Side-chain replacements in an antibody Fv against AriR

The target is the two-component-system connector protein AriR from Gammaproteobacteria.

Target sequence: MMVKMMNTAITQQPDIYSALPDHVLSDYFRHAGDALAEEAMVLGAAIRHILIKGEHINNKNIILSLIQTLEVTDDIVHADVIRKTLEIVVGHTIDDI

Starting Fv, with heavy chain (HC) and light chain (LC) each numbered sequentially: VH: QVQLQESGPGLVKPSETLSLTCTVSGFSITSGLLHWVRQAPGKGLEWLGVIIKRFPLSYNTPFTSRLTISVDTSKNQFSLKLSSVTAADTAVYYCARSELLSIDHWGQGTLVTVSS VL: EIVLTQSPDFQSVTPKEKVTITCRASQSVDNPLHWYQQKPDQSPKLLIKHASKLLSGIPSRFSGSGSGTDFTLTINSLEAEDAATYYCQQFGGYPGTFGQGTKLEIK

The predicted pose of the binder on its target:
Amino acid sequence: MMVKMMNTAITQQPDIYSALPDHVLSDYFRHAGDALAEEAMVLGAAIRHILIKGEHINNKNIILSLIQTLEVTDDIVHADVIRKTLEIVVGHTIDDI
Amino acid sequence: QVQLQESGPGLVKPSETLSLTCTVSGFSITSGLLHWVRQAPGKGLEWLGVIIKRFPLSYNTPFTSRLTISVDTSKNQFSLKLSSVTAADTAVYYCARSELLSIDHWGQGTLVTVSS
Amino acid sequence: EIVLTQSPDFQSVTPKEKVTITCRASQSVDNPLHWYQQKPDQSPKLLIKHASKLLSGIPSRFSGSGSGTDFTLTINSLEAEDAATYYCQQFGGYPGTFGQGTKLEIK
Repeated sequence: MMVKMMNTAITQQPDIYSALPDHVLSDYFRHAGDALAEEAMVLGAAIRHILIKGEHINNKNIILSLIQTLEVTDDIVHADVIRKTLEIVVGHTIDDI
Repeated sequence: QVQLQESGPGLVKPSETLSLTCTVSGFSITSGLLHWVRQAPGKGLEWLGVIIKRFPLSYNTPFTSRLTISVDTSKNQFSLKLSSVTAADTAVYYCARSELLSIDHWGQGTLVTVSS
Repeated sequence: EIVLTQSPDFQSVTPKEKVTITCRASQSVDNPLHWYQQKPDQSPKLLIKHASKLLSGIPSRFSGSGSGTDFTLTINSLEAEDAATYYCQQFGGYPGTFGQGTKLEIK
């Protein structure tokens, strides 16, 4: 039980944040820990999606990826997690183009 | 009833700034995504940019240096400014709304002509 | 940027015939593709979102299919009121883009 829970937490934490150039955003997720665990998984999936497309990782590309995912998500509960993740990233994005 | 209405000058001189305002009713301007799209006479649709809440999210690449989209939430309005216009910027300009990225509500459009 | 190429550019069609319009993306689109109808002097109207989801109030003779790079809009029994220009649209990549349009006329 203990080892299984620790391994799950370990595999989800540091790798996705090392790819994120916005250190304020990555620290926000790191310090939230389990409170934003589902949102962190959604963020990680968005980062992987951007990397597969060969695009640069930045907050606006993450926002576009989250919106794309939300548009095709039928599960109401999962969609709510994506919306919350989107709101967090939008709140950390301070510039116009 | 969700409604969008474009307003602004129909004629703009070359090298000047094209400025349009979209007034929305029947929904909160902070709900969903807001777009500007244009259509040159006899041509297809060209997407210009999108905002979420009051934050410009993306501009079409050829316009990143000339285009500003902004929001006035107190007036339930959002605006487009396109600087350094030429005859190529003559078009019908639409404001529009979407919940996500499929645009489901369009304004009636306003023709802006760029001419001396 | 993702270029959407529609085919044909123009088609003259007989009422009650089946019409097929294609949209090909220059690279795979993860974001579902959308279809719009525009009649002369009118604003565009969303017909289909997510490649195949027909919007409420749109006649069932319209359907969409496809994924990846190849998408199709079908009108199974054309009505005179369907004479319009049809556009596909994507925003799976930066920037969002429309196809060049397909104009349908009634014979």

All structures and outcomes here are computed predictions, and none has been measured experimentally.

1. Basically, HC Leu57→Met, HC Tyr59→Phe and LC Phe91→Leu together push predicted binding downward from the parent sequence, meaning the best design so far. The original side chains rest against target Ile63, Ile97 and Leu64, respectively. Each replacement is chemically conservative, yet the candidate cannot be placed reliably on the target, and no single change can take the blame.

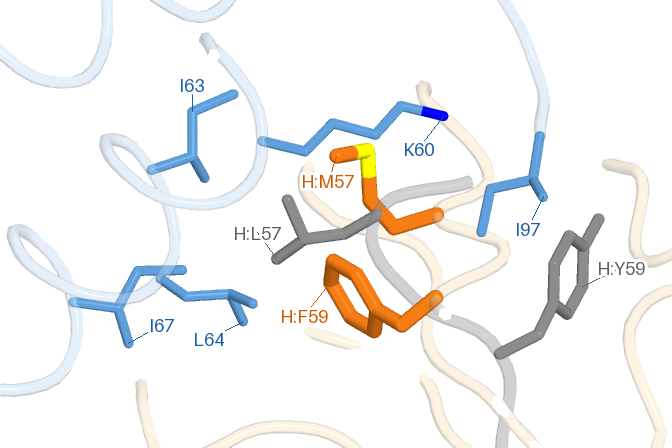
HC Leu57→Met and HC Tyr59→Phe are laid onto the parent pose, with old side chains gray, new ones orange, and target residues, including Ile63, Leu64 and Ile97, blue. Here and below, any dashes link polar atoms that lie close in one sampled model; only those that persist from model to model count as bonds in the text.

2. In our computational screen, the combination of HC Ser58→Ile, HC Tyr59→Lys and HC Leu101→His is predicted to weaken binding. In the parent, HC Ser58 has no stable partner, HC Tyr59 meets target Ile97, and HC Leu101 meets target Ile67. More polar side chains may suit those isoleucines poorly, but there is no trustworthy pose to check this against.

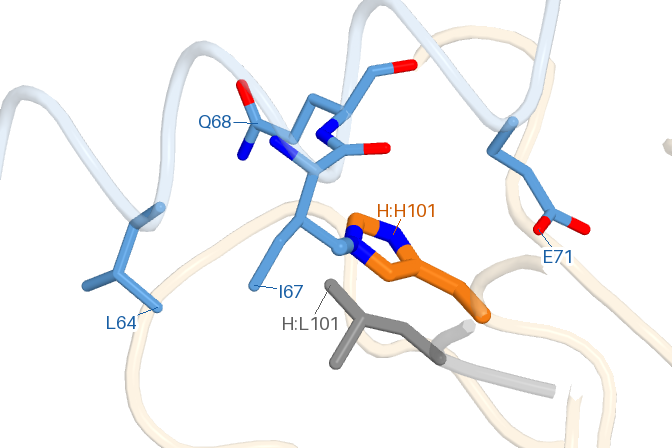
HC Leu101→His is shown with target Leu64, Ile67, Gln68 and Glu71.

3. As far as predicted binding goes, HC Phe55→Asn is about neutral. The phenylalanine, in CDR-H2, lies against target Lys60, Ile63, Thr93 and Asp95, whereas asparagine only grazes Thr93 and Ile94. The contacts do not explain why losing so much packing costs so little. The parent sequence stays.

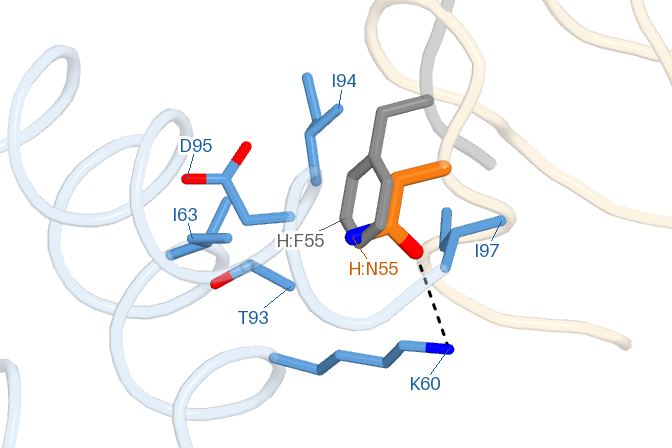
HC Phe55→Asn is shown with target Lys60, Ile63, Thr93, Ile94 and Asp95.

4. In terms of modelled binding, LC Asp30→Tyr is a step backward from the parent sequence. This CDR-L1 aspartate makes no lasting contact with the target. The replacement removes a negative charge and adds a large ring, but the resulting pose is too uncertain to show whether either matters.

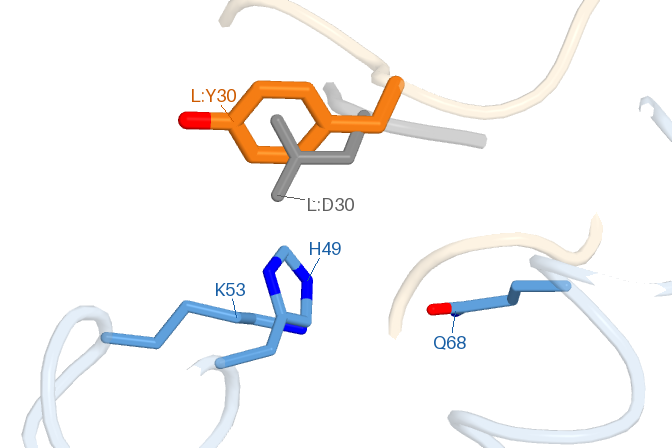
LC Asp30→Tyr is shown with target His49, Lys53 and Gln68.

5. Basically, LC Pro32→Phe pushes predicted binding upward. Proline at this CDR-L1 position reaches only target Val72, while phenylalanine covers Gln68 as well. Elsewhere, HC Leu101 gains contact with target Glu71, and LC Tyr94 forms a hydrogen bond to the backbone of target Lys60. The larger ring plausibly fills space along the helix. This candidate becomes the parent sequence.

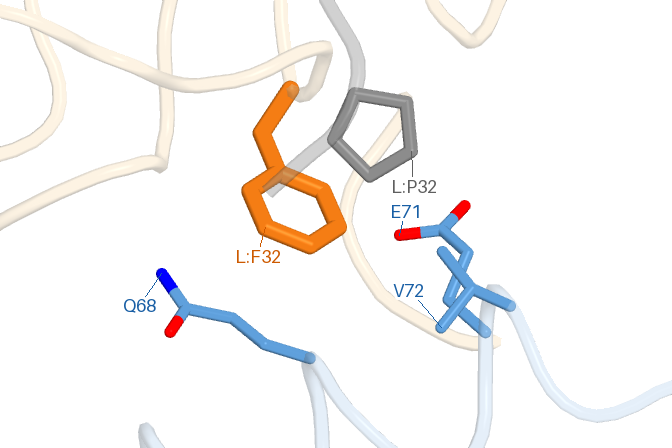
LC Pro32→Phe is shown with target Gln68, Glu71 and Val72.

6. In our screen, LC Phe32→Arg with LC Tyr94→Met is predicted to weaken binding greatly. The pair removes the ring lying on target Gln68 and Val72, along with the CDR-L3 tyrosine that contacts target Lys60 and Leu64. Methionine has no hydroxyl to continue the hydrogen bond. Either loss could matter, and no dependable pose emerges.

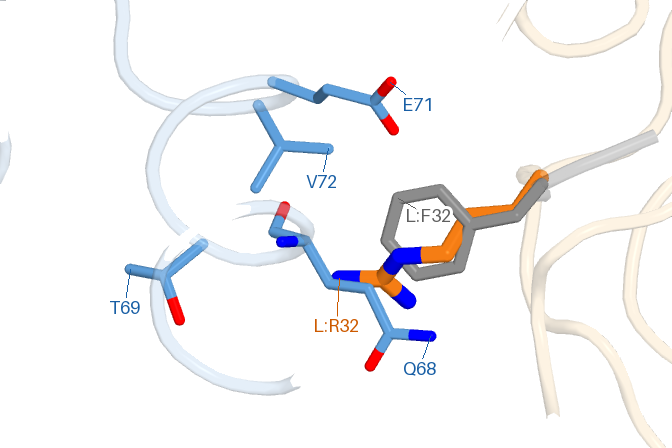
LC Phe32→Arg is shown with target Gln68, Thr69, Glu71 and Val72.

7. As far as binding the target goes, LC Phe32→Leu is predicted to be detrimental. Leucine keeps the contact with target Gln68 but loses Val72. Hydrophobic character alone seems insufficient here, perhaps because a flat ring covers this stretch of helix better than a branched side chain. Phenylalanine is retained.

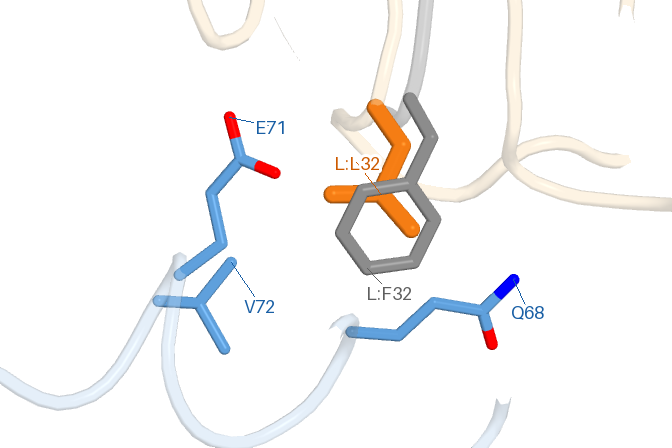
LC Phe32→Leu is shown with target Gln68, Glu71 and Val72.

8. In terms of computed binding, HC Leu57→Met falls behind the parent sequence. Leucine sits against target Lys60 and Ile63, while methionine merely brushes Asp96. The pose shifts and, although some contacts form, HC Leu33 leaves target Ile67, HC Ile52 leaves target Val90, and LC Tyr94 loses its hydrogen bond. The compact leucine may help seat CDR-H2 in a way that flexible methionine does not.

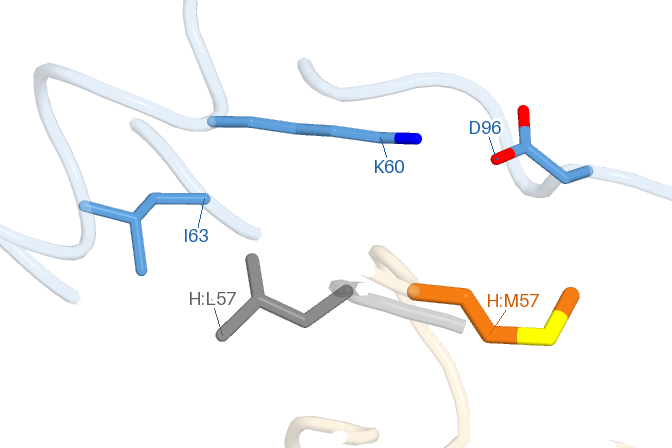
HC Leu57→Met is shown with target Lys60, Ile63 and Asp96.

9. Basically, LC Phe32→His with LC Tyr94→Asp moves predicted binding upward. Histidine stays against target Gln68, gives up Val72 and adds a hydrogen bond to Glu71. Aspartate keeps target Leu64 and trades the tyrosine's backbone hydrogen bond for a salt bridge to Lys60. LC Phe91 also gains contact with target Leu64. Both replacements offer a polar partner to a charged residue, and this comparison cannot divide the credit. Both enter the parent sequence.

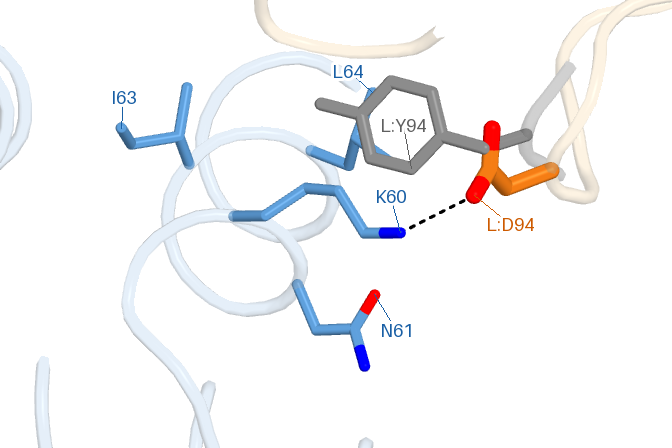
LC Tyr94→Asp is shown with target Lys60, Asn61, Ile63 and Leu64.

10. In our screen, LC Asp94→Tyr is predicted to weaken binding sharply. Tyrosine recovers its hydrogen bond to the backbone of target Lys60, but the salt bridge disappears, and HC Phe55 loses target Lys60 and Ile63. Because LC His32 stays in place, this reversal isolates LC position 94. Aspartate is strongly preferred in this setting, probably for its charge, its smaller size or both.

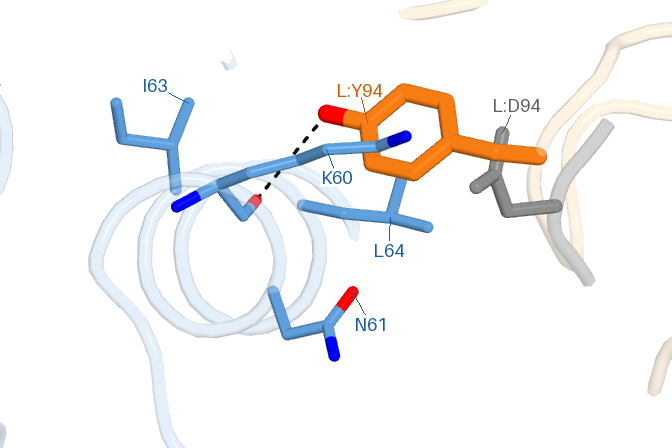
LC Asp94→Tyr is shown with target Lys60, Asn61, Ile63 and Leu64.

11. As far as modelled binding goes, HC Leu33→Phe with HC Leu100→Phe is highly detrimental. Both leucines, from CDR-H1 and CDR-H3, meet target Ile67, and HC Leu100 also reaches target Leu70 and Glu71. Two rigid rings may overcrowd this shared patch, although the candidate yields no reliable pose in which to look for a clash.

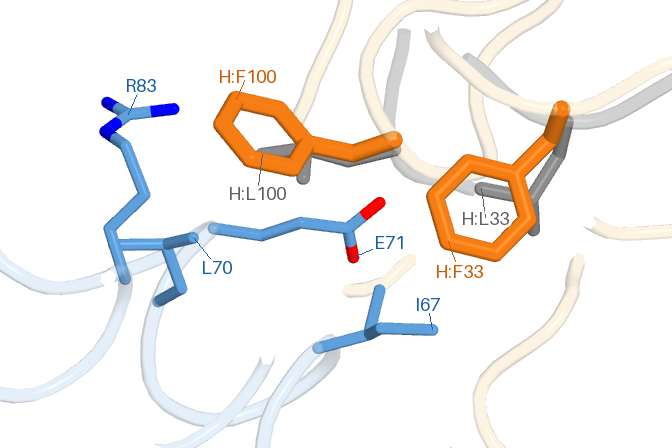
HC Leu33→Phe and HC Leu100→Phe are shown with target Ile67, Leu70, Glu71 and Arg83.

12. In terms of predicted binding, the set HC Phe55→Ala, HC Leu100→Gly and LC Pro95→Ser is a long step backward. Alanine gives up target Lys60, Ile63 and Thr93 and just skims Ile94. Glycine loses target Leu70 and hardly reaches Ile67 or Glu71. LC position 95 has no persistent contact either way. Target Glu71 gains a hydrogen bond from HC Ser102 but loses the one from LC His32. Lost hydrophobic packing is a likely cause, though the three effects cannot be separated.

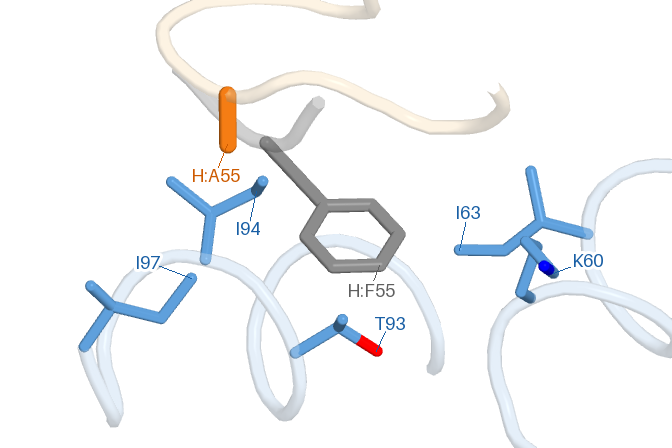
HC Phe55→Ala is shown with target Lys60, Ile63, Thr93 and Ile94.

13. Basically, HC Phe55→Val with LC Asp94→Tyr drives expected binding far downward. Valine keeps only target Thr93, and tyrosine keeps Leu64 without the salt bridge to Lys60. As the pose shifts, HC Leu57 leaves target Lys60 and LC Phe91 leaves target Leu64. The tyrosine alone causes a large drop in candidate 10, so this result says little about valine.

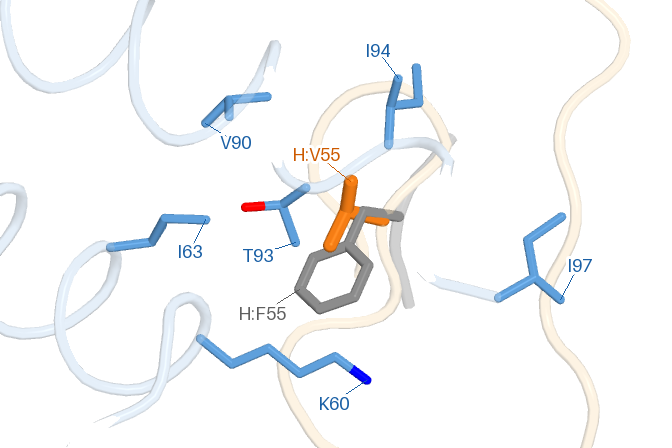
HC Phe55→Val is shown with target Lys60, Ile63, Val90 and Thr93.

14. In our screen, HC Ile52→Tyr is predicted to leave binding roughly unchanged. Isoleucine in this CDR-H2 position touches only target Ile63, while tyrosine spreads across Ile63, Ile67, Leu86 and Val90. Among other adjustments, HC Leu101 exchanges target Glu71 for Leu64. Broader contact evidently does not guarantee a gain, and the parent sequence stays.

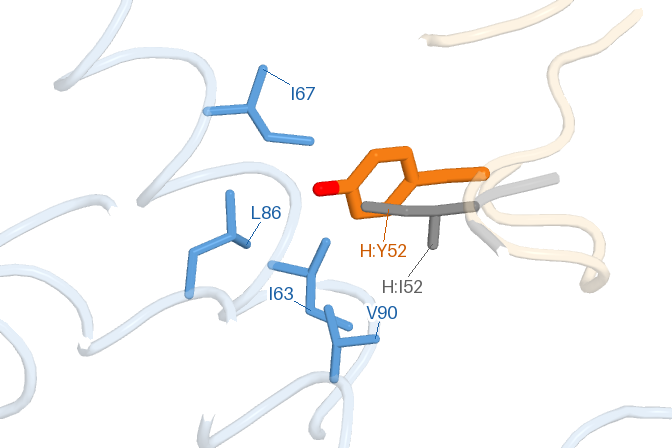
HC Ile52→Tyr is shown with target Ile63, Ile67, Leu86 and Val90.

15. As far as computed binding goes, HC Phe55→Gln is detrimental. Glutamine holds target Thr93 and adds Ile94, but lets go of Lys60 and Ile63. A polar amide may cover their nonpolar surfaces poorly. However, asparagine is neutral in candidate 3, so any such penalty seems to depend on the particular side chain or the surrounding sequence.

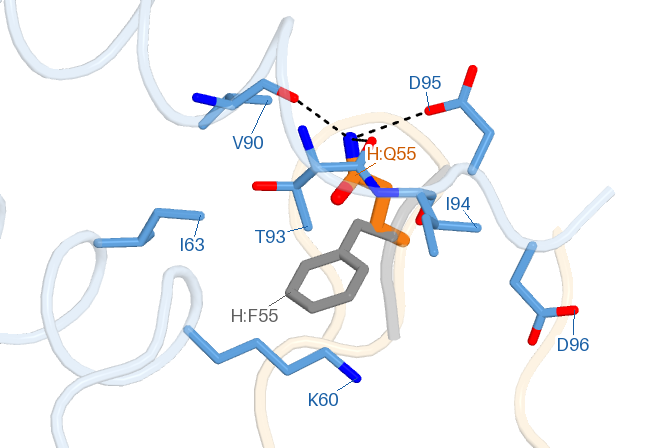
HC Phe55→Gln is shown with target Lys60, Ile63, Thr93 and Ile94.

16. In terms of predicted binding, HC Ser102→His is neither a clear gain nor a clear loss. Both residues make only glancing contact with target Glu71 from CDR-H3, so the larger ring apparently finds nothing more to engage. Serine is retained.

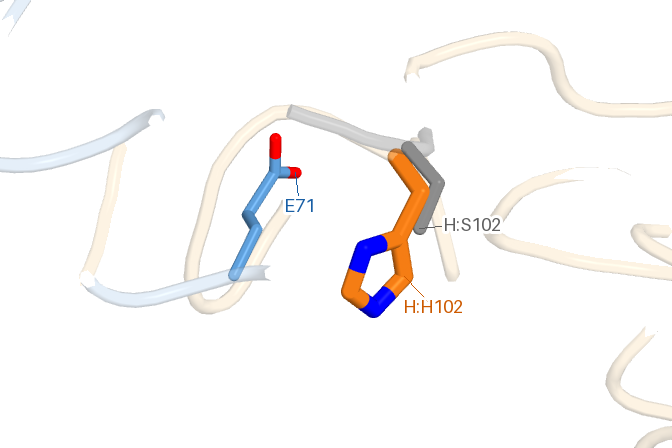
HC Ser102→His is shown with target Glu71.

17. Basically, HC Ile52→Tyr, HC Phe55→Val and LC His50→Lys together push predicted binding upward. Tyrosine again spans target Ile63, Ile67, Leu86 and Val90, while valine keeps Lys60 and Thr93 but releases Ile63. The lysine, in CDR-L2, lies against target Glu71 without histidine's hydrogen bond, though its charge is complementary. Target Lys60 gains a hydrogen bond to the HC Pro56 backbone, but loses its contact with HC Leu57 and its salt bridge with LC Asp94. Since the tyrosine alone is neutral, the gain appears to need at least one other replacement; perhaps valine leaves room for the ring. All three enter the parent sequence.

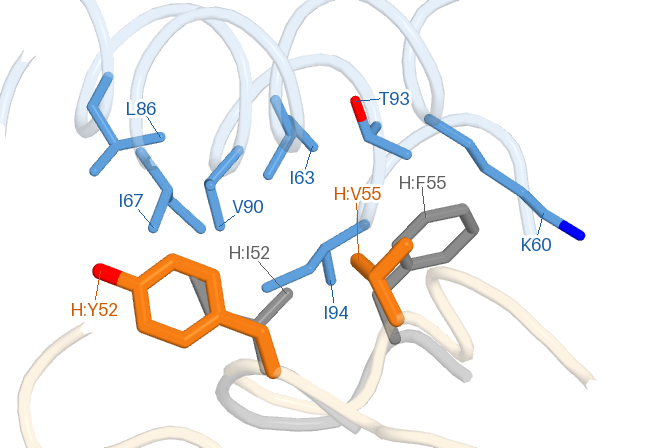
HC Ile52→Tyr and HC Phe55→Val are shown with target Lys60, Ile63, Ile67, Leu86, Val90 and Thr93.

18. In our screen, HC Lys53→Gly with HC Leu101→Phe is predicted to weaken binding. Glycine loses the lysine's contact with target Val90. Phenylalanine preserves the contacts with target Ile67, Gln68 and Glu71 and adds Leu64, but HC Tyr52 slips off target Ile63. A looser CDR-H2 or a crowded CDR-H3 could be responsible, and neither replacement is kept.

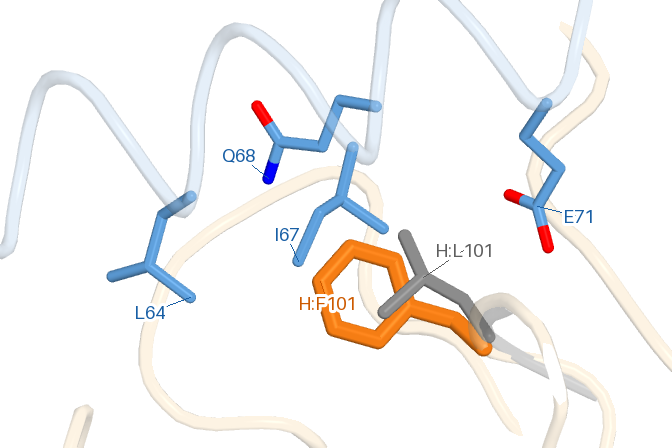
HC Leu101→Phe is shown with target Leu64, Ile67, Gln68 and Glu71.

Candidate 17 is the best design overall, with a confidently modelled interface and far better predicted binding than the start. It carries HC Ile52→Tyr, HC Phe55→Val, LC Pro32→His, LC His50→Lys and LC Tyr94→Asp.

Final sequence: VH: QVQLQESGPGLVKPSETLSLTCTVSGFSITSGLLHWVRQAPGKGLEWLGVIYKRVPLSYNTPFTSRLTISVDTSKNQFSLKLSSVTAADTAVYYCARSELLSIDHWGQGTLVTVSS VL: EIVLTQSPDFQSVTPKEKVTITCRASQSVDNHLHWYQQKPDQSPKLLIKKASKLLSGIPSRFSGSGSGTDFTLTINSLEAEDAATYYCQQFGGDPGTFGQGTKLEIK

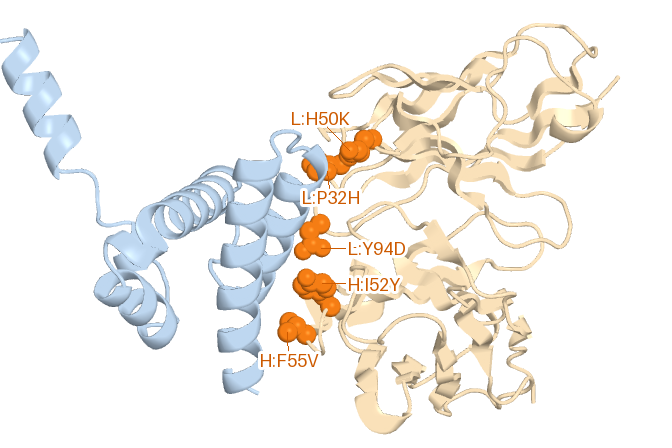
The whole final complex is shown with the target pale blue, the Fv pale orange, and side chains that differ from the start as orange spheres.

The predictions favor a binder that covers AriR's helical hydrophobic surface with closely fitted side chains. Leucines at HC 33, 100 and 101 gather around target Ile67, HC Leu57 meets target Ile63, and LC Phe91 meets target Leu64. HC Tyr52 extends the coverage to target Leu86 and Val90, with a gain seen only alongside HC Val55 and LC Lys50.

Around that surface, they favor complementary shape and polarity. LC position 32 does best with a flat ring over target Gln68 and Val72, and histidine there also hydrogen-bonds to target Glu71, as does the CDR-H3 backbone. With that histidine present, LC position 94 prefers a small, acidic aspartate to tyrosine near target Lys60, although the final model lacks the salt bridge.

The predictions argue against methionine at HC 57, glutamine at HC 55, tyrosine at LC 30 and leucine at LC 32. More tentatively, because those replacements come in groups, they also discourage swapping the leucines around target Ile67 for aromatic rings or glycine.